# Substitutions in a nanobody directed at a DUF1329 protein

The target is a bacterial DUF1329 domain-containing protein. The surface that the nanobody (VHH) covers is a set of strands bearing aliphatic and aromatic side chains, bordered by polar and charged loops.

Target sequence: MTRLPVVAFALLTAAAVEPQVLTELPRAANGRPDLSGVWQTLNTAHWNLEPHVSDYPVLLELGAQFAVPPGPGVVVGGEIPYLPEARAERDRRFENRLADDPEGKCYMGGVPRSTYMPYPFQILQNERDIVIYYQFATAFRRIFVDGKEEAPLDSWMGWSNGRWDGDTFVVEVTGLNGLTWLDRAGNYASGNARITERYTPLGPNHLQYEATIEDPTVFSRPWTIRMPLYRIVDEDFRVLEFKCEPYAEEKIYGHLRKPGTEPPAGASSR

Starting nanobody: QVQLQESGGGLVQAGGSLRLSCAASGSISSNDIAGWYRQAPGKQREFVAISWDSFTYAAGSVKGRFTISRDNAKNTVYLQMNSLEPEDTAVYYCNVNTRHGEYWGQGTQVTVSA

Structure prediction before any mutation:
């Protein structure tokens, strides 16, 4: 037998031990996990949060384009606990999704939908707060760490007060306008929703994302989605601008304006 | 409550430069999101650049030509616009997003002649 096997064992042993450095969490100066970076999901949740089979595209002429891929779903327990009237409303939304889904009109995705859109997002973290920049609809979301203020107005992206629970970053979201859908299958919540997000580091390049949705006008109980978030480790990667058509910016953002903060009249003919 | 006043717009030839300023009447901290948007005749308002803390981001159409900056001691946000092109002609708006709400300036006209 050759002498090479002994050398190969030594090399393999050294390589196998050193990759466990990946269990070290990046830390900010305040000792909290550093969540900064560019992240994305890799799943079919934006098609349907529940388990789903393959389906035809809404427009059969498109063939494979926009055909629905199968997926196991991301709902813990598998089923969204709709009240009967709300389930009927979800079904009506599904039947009319070509015309009615806000995504098809390029509105902002809201929370949690923006997280699992098939576009990356960037988490920016400083010593006090967190900002998330979503490529889809060029949406910016501010999260006030240890924030206690209530939403000043209902909006597409809502109002986010965050806190640390150990190494998990927890975000309480309220002040949603109730116009977003949760996916392309017509799943939804109302403006009464309270959403709790949890970002738990699993290592330097992976987070577990959970969002718990509570809306007693729509659901019989709180329910949770769960999925990994993956860091894009390419140092040259940049989140791109994503502009939507048609005229979605005014329809989406106009209601976020406070009285007296609107752009002056005559700012082009839009 | 914050009031925003833009200045520094005007007429400039293609290839020229302008620096826009946005003075805030109230305190603006590095923890507030500050930005610039623009609206050309017949078009929707579009994103130009934002700043939050040490982070900045610019739209692809102006990347490398326009730079957002801020002077927190003066409560002022800037947009340095270099290598101006006729398609940069628009009304430019300052925007500040704070814990108390979102505020807009009145806009300043930028006109780039061929």
């Amino acid at each position: 037998m050759t002498r090479l096997p002994v050398v190969a064992f030594a090399l393999l042993t050294a390589a196998a031990v050193e990759p466990q450095v990946l269990t070290e969490l990046p830390r900010a100066a305040n000792g909290r996990p550093d969540l900064s970076g560019v992240w994305q999901t890799l799943n079919t949740a934006h098609w349907n949060l529940e388990p789903h089979v393959s389906d035809y595209p809404v427009l059969l002429e498109l063939g494979a384009q926009f055909a629905v891929p199968p997926g196991p779903g991301v709902v813990v327990g598998g089923e969204i606990p709709y009240l009967p009237e709300a389930r009927a409303e979800r079904d009506r939304r599904f039947e009319n999704r070509l015309a009615d889904d806000p995504e098809g009109k390029c509105y902002m995705g809201g929370v949690p939908r923006s997280t699992y859109m098939p576009y990356p997002f960037q988490i920016l973290q400083n010593e006090r707060d967190i900002v998330i920049y979503y490529q889809f609809a060029t949406a910016f979301r501010r999260i006030f760490v240890d924030g206690k203020e209530e939403a000043p107005l209902d909006s597409w992206m809502g109002w986010s007060n965050g806190r640390w629970d150990g190494d998990t970053f927890v975000v309480e979201v309220t002040g949603l306008n109730g116009l977003t859908w949760l996916d392309r299958a017509g799943n939804y919540a109302s403006g009464n929703a309270r959403i709790t997000e949890r970002y738990t580091p699993l290592g330097p390049n992976h987070l577990q994302y959970e969002a718990t949705i509570e809306d007693p006008t729509v659901f019989s109980r709180p329910w949770t989605i769960r999925m990994p978030l993956y860091r894009i480790v390419d140092e040259d990667f940049r989140v791109l601008e994503f502009k939507c058509e048609p005229y979605a910016e005014e329809k989406i953002y106009g209601h976020l304006r406070k009285p007296g903060t609107e752009p002056p009249a005559g700012a082009s003919s839009r | 409550q914050v009031q925003l006043q833009e200045s520094g717009g005007g007429l400039v030839q293609a290839g020229g430069s302008l620096r826009l300023s946005c003075a805030a009447s109230g305190s603006i901290s590095s923890n507030d999101i500050a930005g610039w948007y623009r609206q050309a005749p017949g078009k929707q308002r579009e994103f130009v650049a934002i700043s939050w803390d040490s982070f900045t981001y610019a739209a692809g159409s102006v990347k490398g030509r326009f730079t957002i900056s801020r002077d927190n001691a003066k409560n002022t946000v800037y947009l340095q616009m270099n290598s101006l092109e006729p398609e940069d002609t628009a009304v430019y708006y300052c925007n500040v997003n704070t814990r108390h709400g979102e505020y807009w300036g009145q806009g300043t006209q930028v006109t780039v002649s061929a």

All structures and binding changes described here come from a computational model, and none is measured. Numbering is sequential along each chain and follows no antibody scheme. Substitutions are always in the binder, and each step is compared with the parent sequence, the best design up to that point.

At the start, binder CDR1 lies against target Asn126, Asp129, Val131 and Arg142. CDR2 spans target Leu124 to Phe140, and CDR3 reaches target Phe144. The framework also takes part, with binder Phe47 resting on target Thr138 and Phe140.

## CDR1 and CDR2 against the strands

Step 1 introduces I33L in CDR1, and predicted binding is improved. Binder Ile33 packs against target Val131 and Arg142, whereas leucine only grazes Arg142. Elsewhere, binder Tyr57 gains packing with target Phe140 and binder Asn97 with Arg142, while binder Asn31 loses its packing with target Asp129. Moving the side-chain branch away from the backbone may let these neighbors settle better. Leu33 enters the parent sequence.

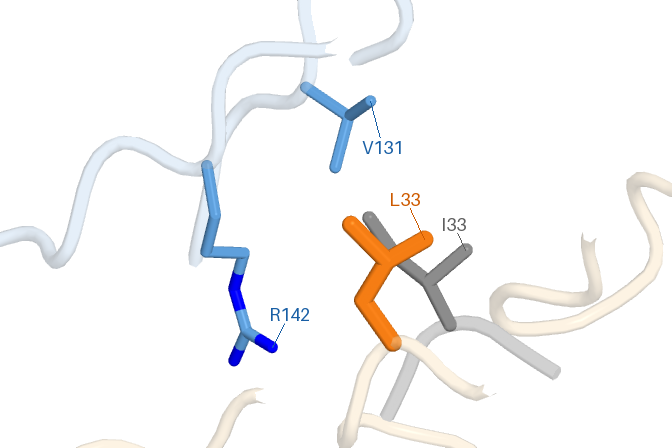
I33L beside target Val131 and Arg142, with the old side chain in gray, the new one in orange and target residues in blue. These views use one predicted model apiece and draw its polar contacts as dashes; the discussion ignores those that don't recur across predictions.

Step 2 combines N31T/D53T/Y57W/G101M across all three CDRs, and the variant is far less likely to bind, by the model. In the parent sequence, binder Asn31 hydrogen-bonds to target Asn126 and Asp129, Asp53 to target Asn126, and Tyr57 to target Tyr133. Binder Gly101 lightly touches target Pro152 and Trp159. Altered polar groups or added bulk could be responsible, but the variant cannot be placed reliably, so its contacts are unknown. It is discarded.

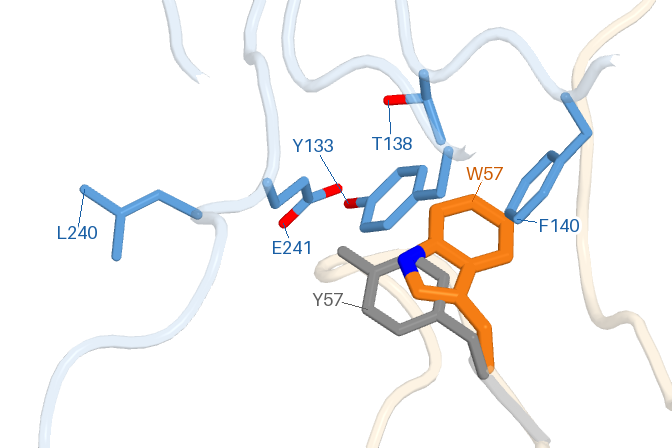
Y57W, laid onto the parent's pose, with target Tyr133, Thr138, Phe140, Leu240 and Glu241.

With Y57I/A58Y in CDR2, step 3 improves predicted binding. Binder Ile57 still packs against target Tyr133 but gives up the tyrosine's hydrogen bond and its Phe140 contact. Position 58 has no persistent contact before or after. In the framework, binder Ser61 gains a backbone hydrogen bond to target Glu241, although binder Glu46 also approaches that like charge. A smaller residue at 57 may let the framework sit closer, but the two substitutions cannot be separated. Both are kept.

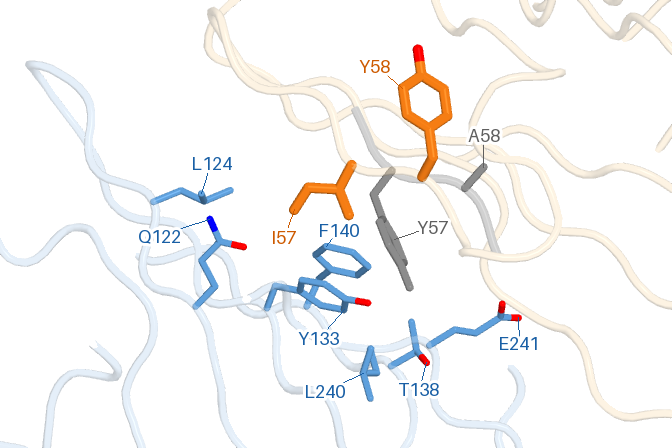
Y57I/A58Y near target Leu124, Tyr133, Phe140 and Glu241.

Step 4, S30D/A34V/F55Y/H100K, gives a design that the model finds more likely to bind. In CDR2, binder Tyr55 keeps the phenylalanine's packing on target Leu124, and a hydrogen bond to the target Gln125 backbone replaces packing on that residue. In CDR3, Lys100 trades the histidine's hydrogen bond to target Glu149 for light contact with Glu149 and Trp159. Binder Arg99 comes near the like-charged target Arg128, and CDR1 positions 30 and 34 stay without lasting contacts. The added hydroxyl is a plausible source of the gain, though it is not tested alone. All four substitutions are carried forward.

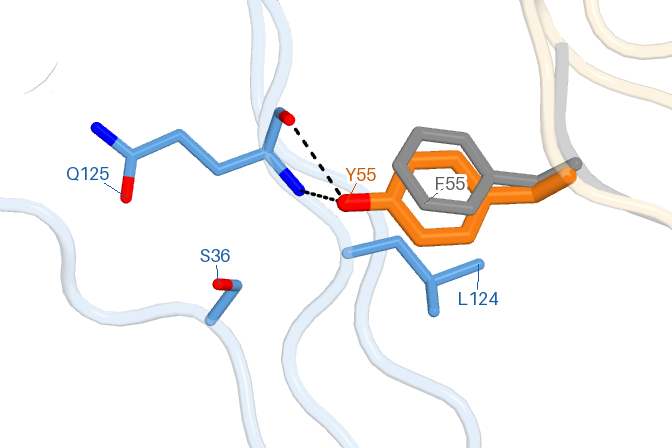
F55Y with target Ser36, Leu124 and Gln125.

## The periphery and the Asn126–Asp129 loop

Step 5 makes I28L/S29T/S54V/E102D, and predicted binding is essentially unchanged. None of these CDR positions contacts the target steadily in either form. Binder Asp53 loses its hydrogen bond to target Asn126, which suggests that this bond alone is not decisive. The parent sequence is retained.

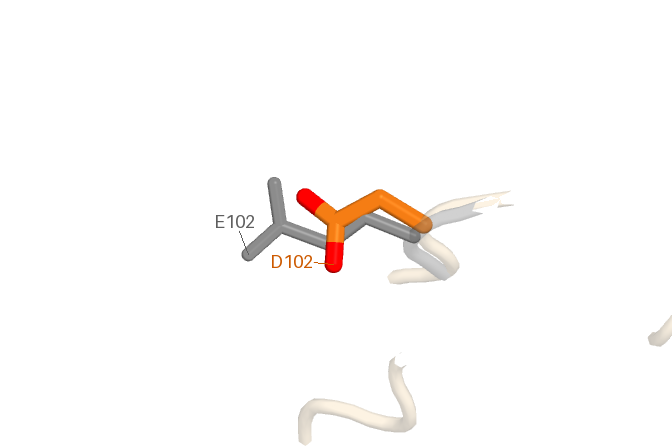
E102D, with no target residue close enough to be drawn.

In step 6, N31D/I50P/D53S/G101A sharply reduces predicted binding. No dependable pose emerges, so only the parent's contacts are available. Aspartate at binder position 31 would put a negative charge beside target Asp129, where asparagine can donate a hydrogen bond. Proline could distort the strand that holds binder Ile50 against target Phe140. The changes at binder Asp53, beside target Asn126, and at Gly101 may also contribute. The set is dropped.

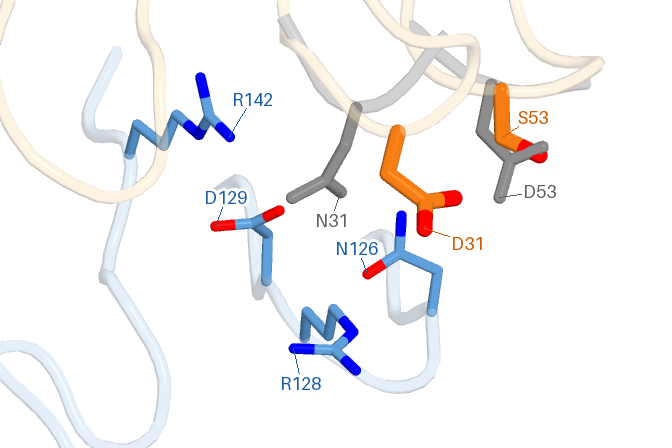
N31D and D53S with target Asn126, Arg128, Asp129 and Arg142.

## CDR3 and the surface around Arg142

D32Q/D53A/Y55H/R99L, in step 7, leaves the nanobody much less likely to bind, by the model, and its position on the target is uncertain. In the parent sequence, binder Arg99 forms a salt bridge with target Asp129, packs on Phe144 and hydrogen-bonds to the Val145 backbone. Leucine could supply only the packing. The set also alters binder contacts with target Arg142 (Asp32), Asn126 (Asp53) and Leu124 (Tyr55), so no single cause can be assigned. None of it is kept.

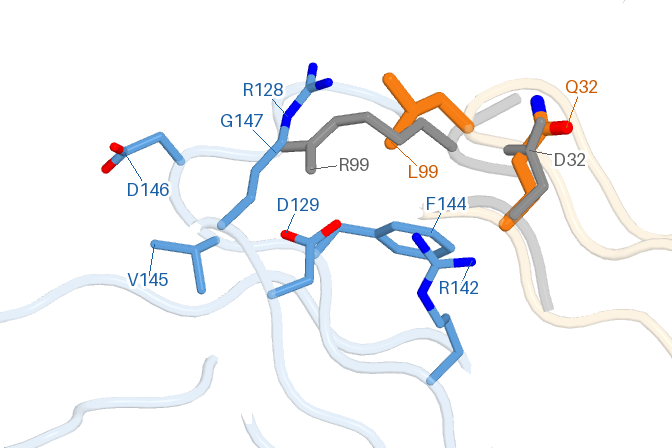
R99L and D32Q, laid onto the parent's pose, with target Arg128, Asp129, Arg142, Phe144 and Val145.

Step 8 pairs S54E with T98N, with no appreciable change in predicted binding. CDR2 position 54 remains out of steady contact, and in CDR3, Asn98 brushes target Arg142, Phe144 and Trp159 as threonine does. Binder Arg99 is no longer close to target Arg128, without evident benefit. The parent sequence stands.

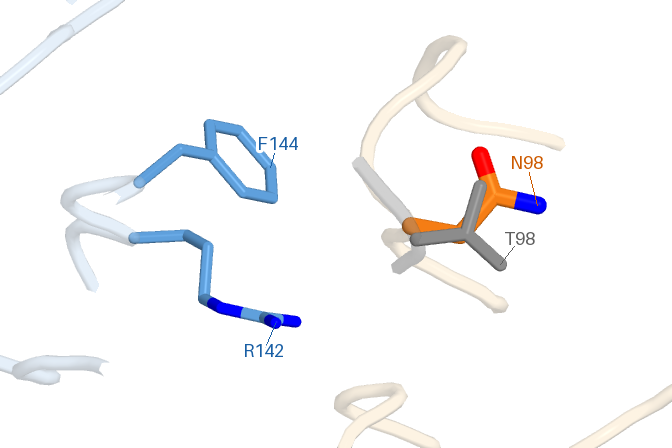
T98N beside target Arg142 and Phe144.

Step 9 tests S29T alone, and predicted binding stays about level. Neither side chain at this CDR1 position engages the target, so the extra methyl group probably has nothing there to pack against. It is not adopted.

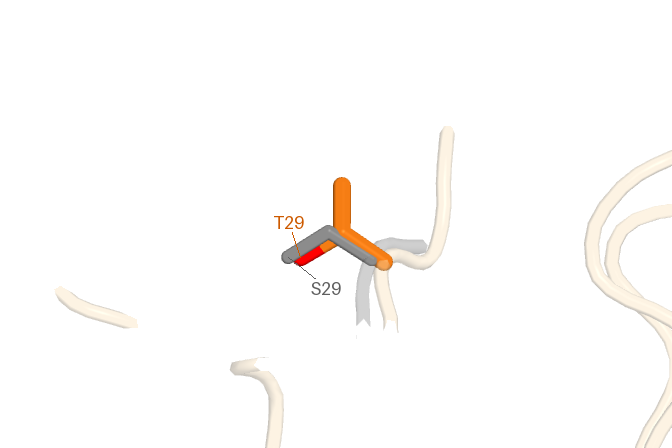
S29T, with no target residue near enough to be drawn.

## The center of the interface and its margins

Step 10 introduces D32Y/I50K/W52Q/N97I, and predicted binding is greatly reduced. In the parent sequence, binder Trp52 lies across target Leu124, Gln125, Asn126, Asp129, Ile130 and Val131, an area that glutamine is unlikely to cover. Lysine at binder position 50 would set a charge against target Phe140, and binder Asp32 and Asn97 both adjoin target Arg142. These explanations are inferences, since the variant has no reliable pose. It is rejected.

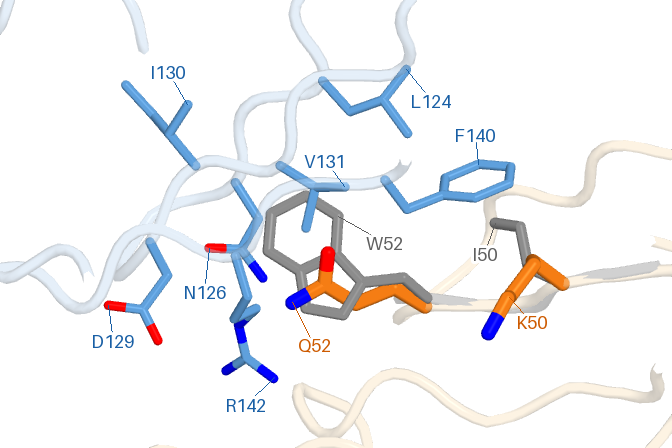
W52Q and I50K, laid onto the parent's pose, with target Leu124, Asn126, Val131, Phe140 and Arg142.

T98N by itself, in step 11, leaves predicted binding about the same. The light contacts with target Arg142, Phe144 and Trp159 persist, and binder Arg99 again loses its proximity to target Arg128. Either small polar residue appears acceptable, and Thr98 stays.

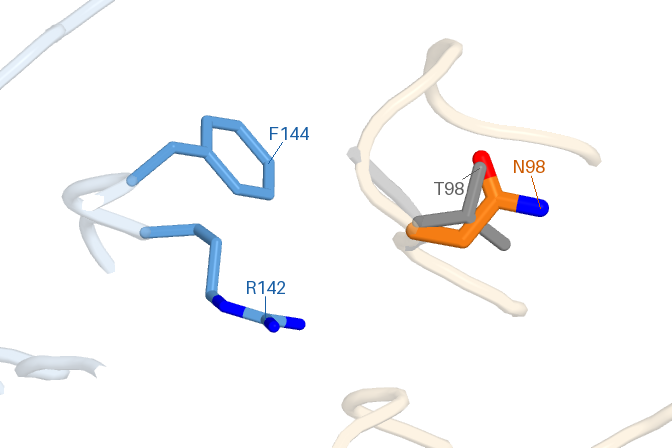
T98N alone, with target Arg142 and Phe144.

Step 12 applies L33I, restoring the starting residue, and predicted binding falls steeply. Binder Leu33 only skims target Val131, Phe140 and Arg142, whereas isoleucine packs on Val131 and Arg142. Binder Arg99 also comes close to Arg142, which may add repulsion. As in step 1, the residue with more direct contact is the less favored, suggesting that fit matters more here than closeness. Leu33 is retained.

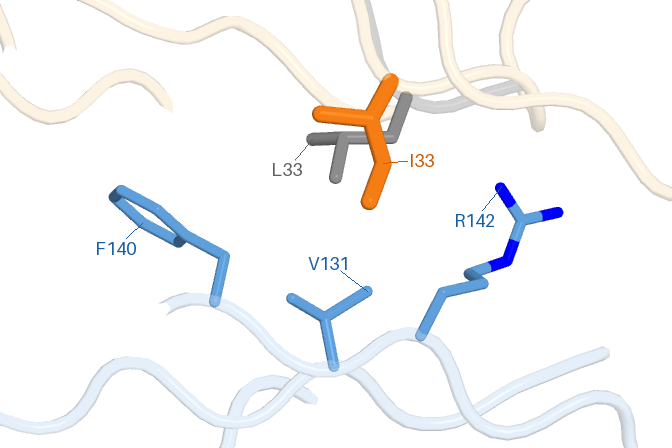
L33I with target Val131, Phe140 and Arg142.

After L33G/D53T in step 13, the model rates binding as far less likely and finds no trustworthy pose. Glycine removes the side chain facing target Val131, Phe140 and Arg142, and may loosen CDR1. Threonine replaces the binder carboxylate beside target Asn126. Either could account for the loss, and both are discarded.

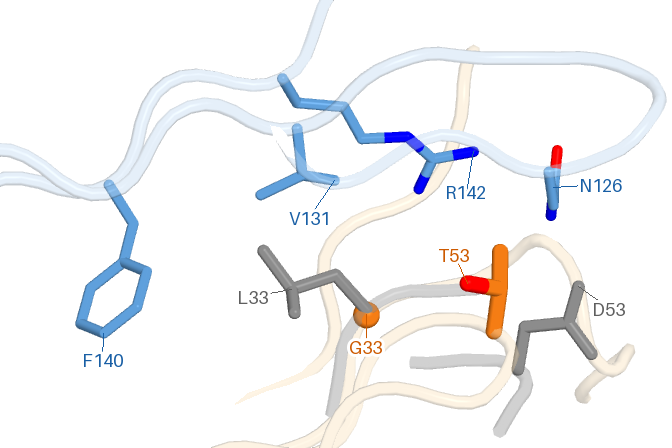
D53T and L33G, laid onto the parent's pose, with target Asn126, Val131, Phe140 and Arg142.

Step 14 joins S29T/T98N, and predicted binding is effectively unchanged, as it is for each alone. Binder position 29 stays clear of the target, and position 98 keeps its glancing contacts with target Arg142, Phe144 and Trp159. The pair is not carried forward.

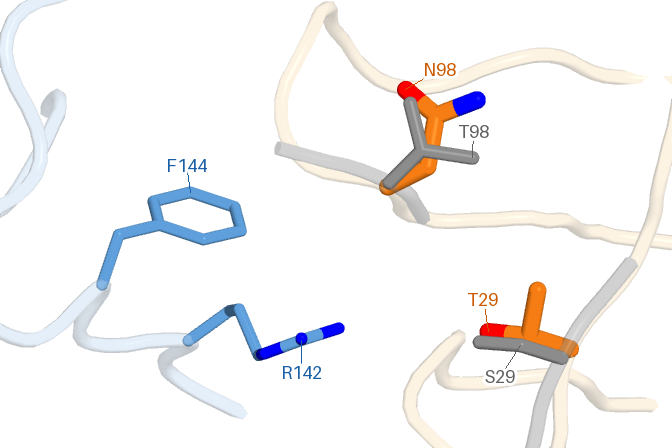
T98N and S29T, with target Arg142 and Phe144.

## The assembled interface

The best design comes from step 4 and carries S30D/I33L/A34V/F55Y/Y57I/A58Y/H100K. Its predicted binding is greatly improved over the start, and its interface is modelled with confidence.

Final nanobody: QVQLQESGGGLVQAGGSLRLSCAASGSISDNDLVGWYRQAPGKQREFVAISWDSYTIYAGSVKGRFTISRDNAKNTVYLQMNSLEPEDTAVYYCNVNTRKGEYWGQGTQVTVSA

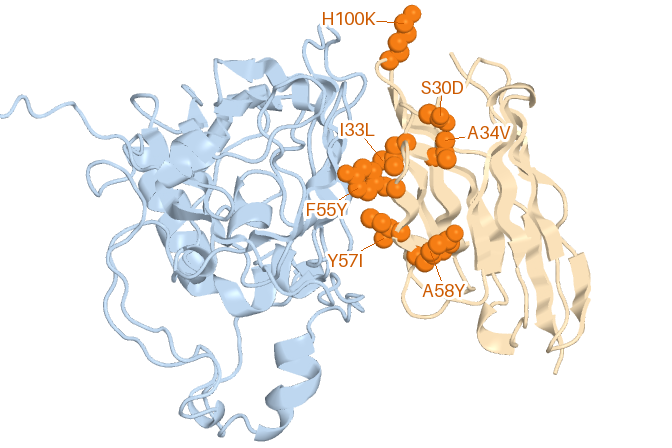
The final complex, with the target in pale blue, the binder in pale orange and side chains that differ from the start as orange spheres.

The predictions favor hydrophobic cover over the target's strands. Binder Trp52 lies on target Leu124 and Val131, Phe47 and Ile50 on target Phe140, and Ile57, in this final model, on target Leu124, Tyr133 and Phe140. The clearest single preference is for leucine over isoleucine at binder position 33.

Around this core, the favored design supplies polar partners. Binder Asn31 and Asp53 meet target Asn126, Tyr55 meets the target Gln125 backbone, Arg99 pairs with target Asp129, and Glu46 with target Lys243.

The results argue against glycine at binder position 33, proline or charge at 50, and replacing Asn31, Trp52, Asp53 or Arg99, although each of these is tested only alongside other substitutions. Binder positions 28, 29, 54, 98 and 102 tolerate the substitutions tried but offer no predicted gain.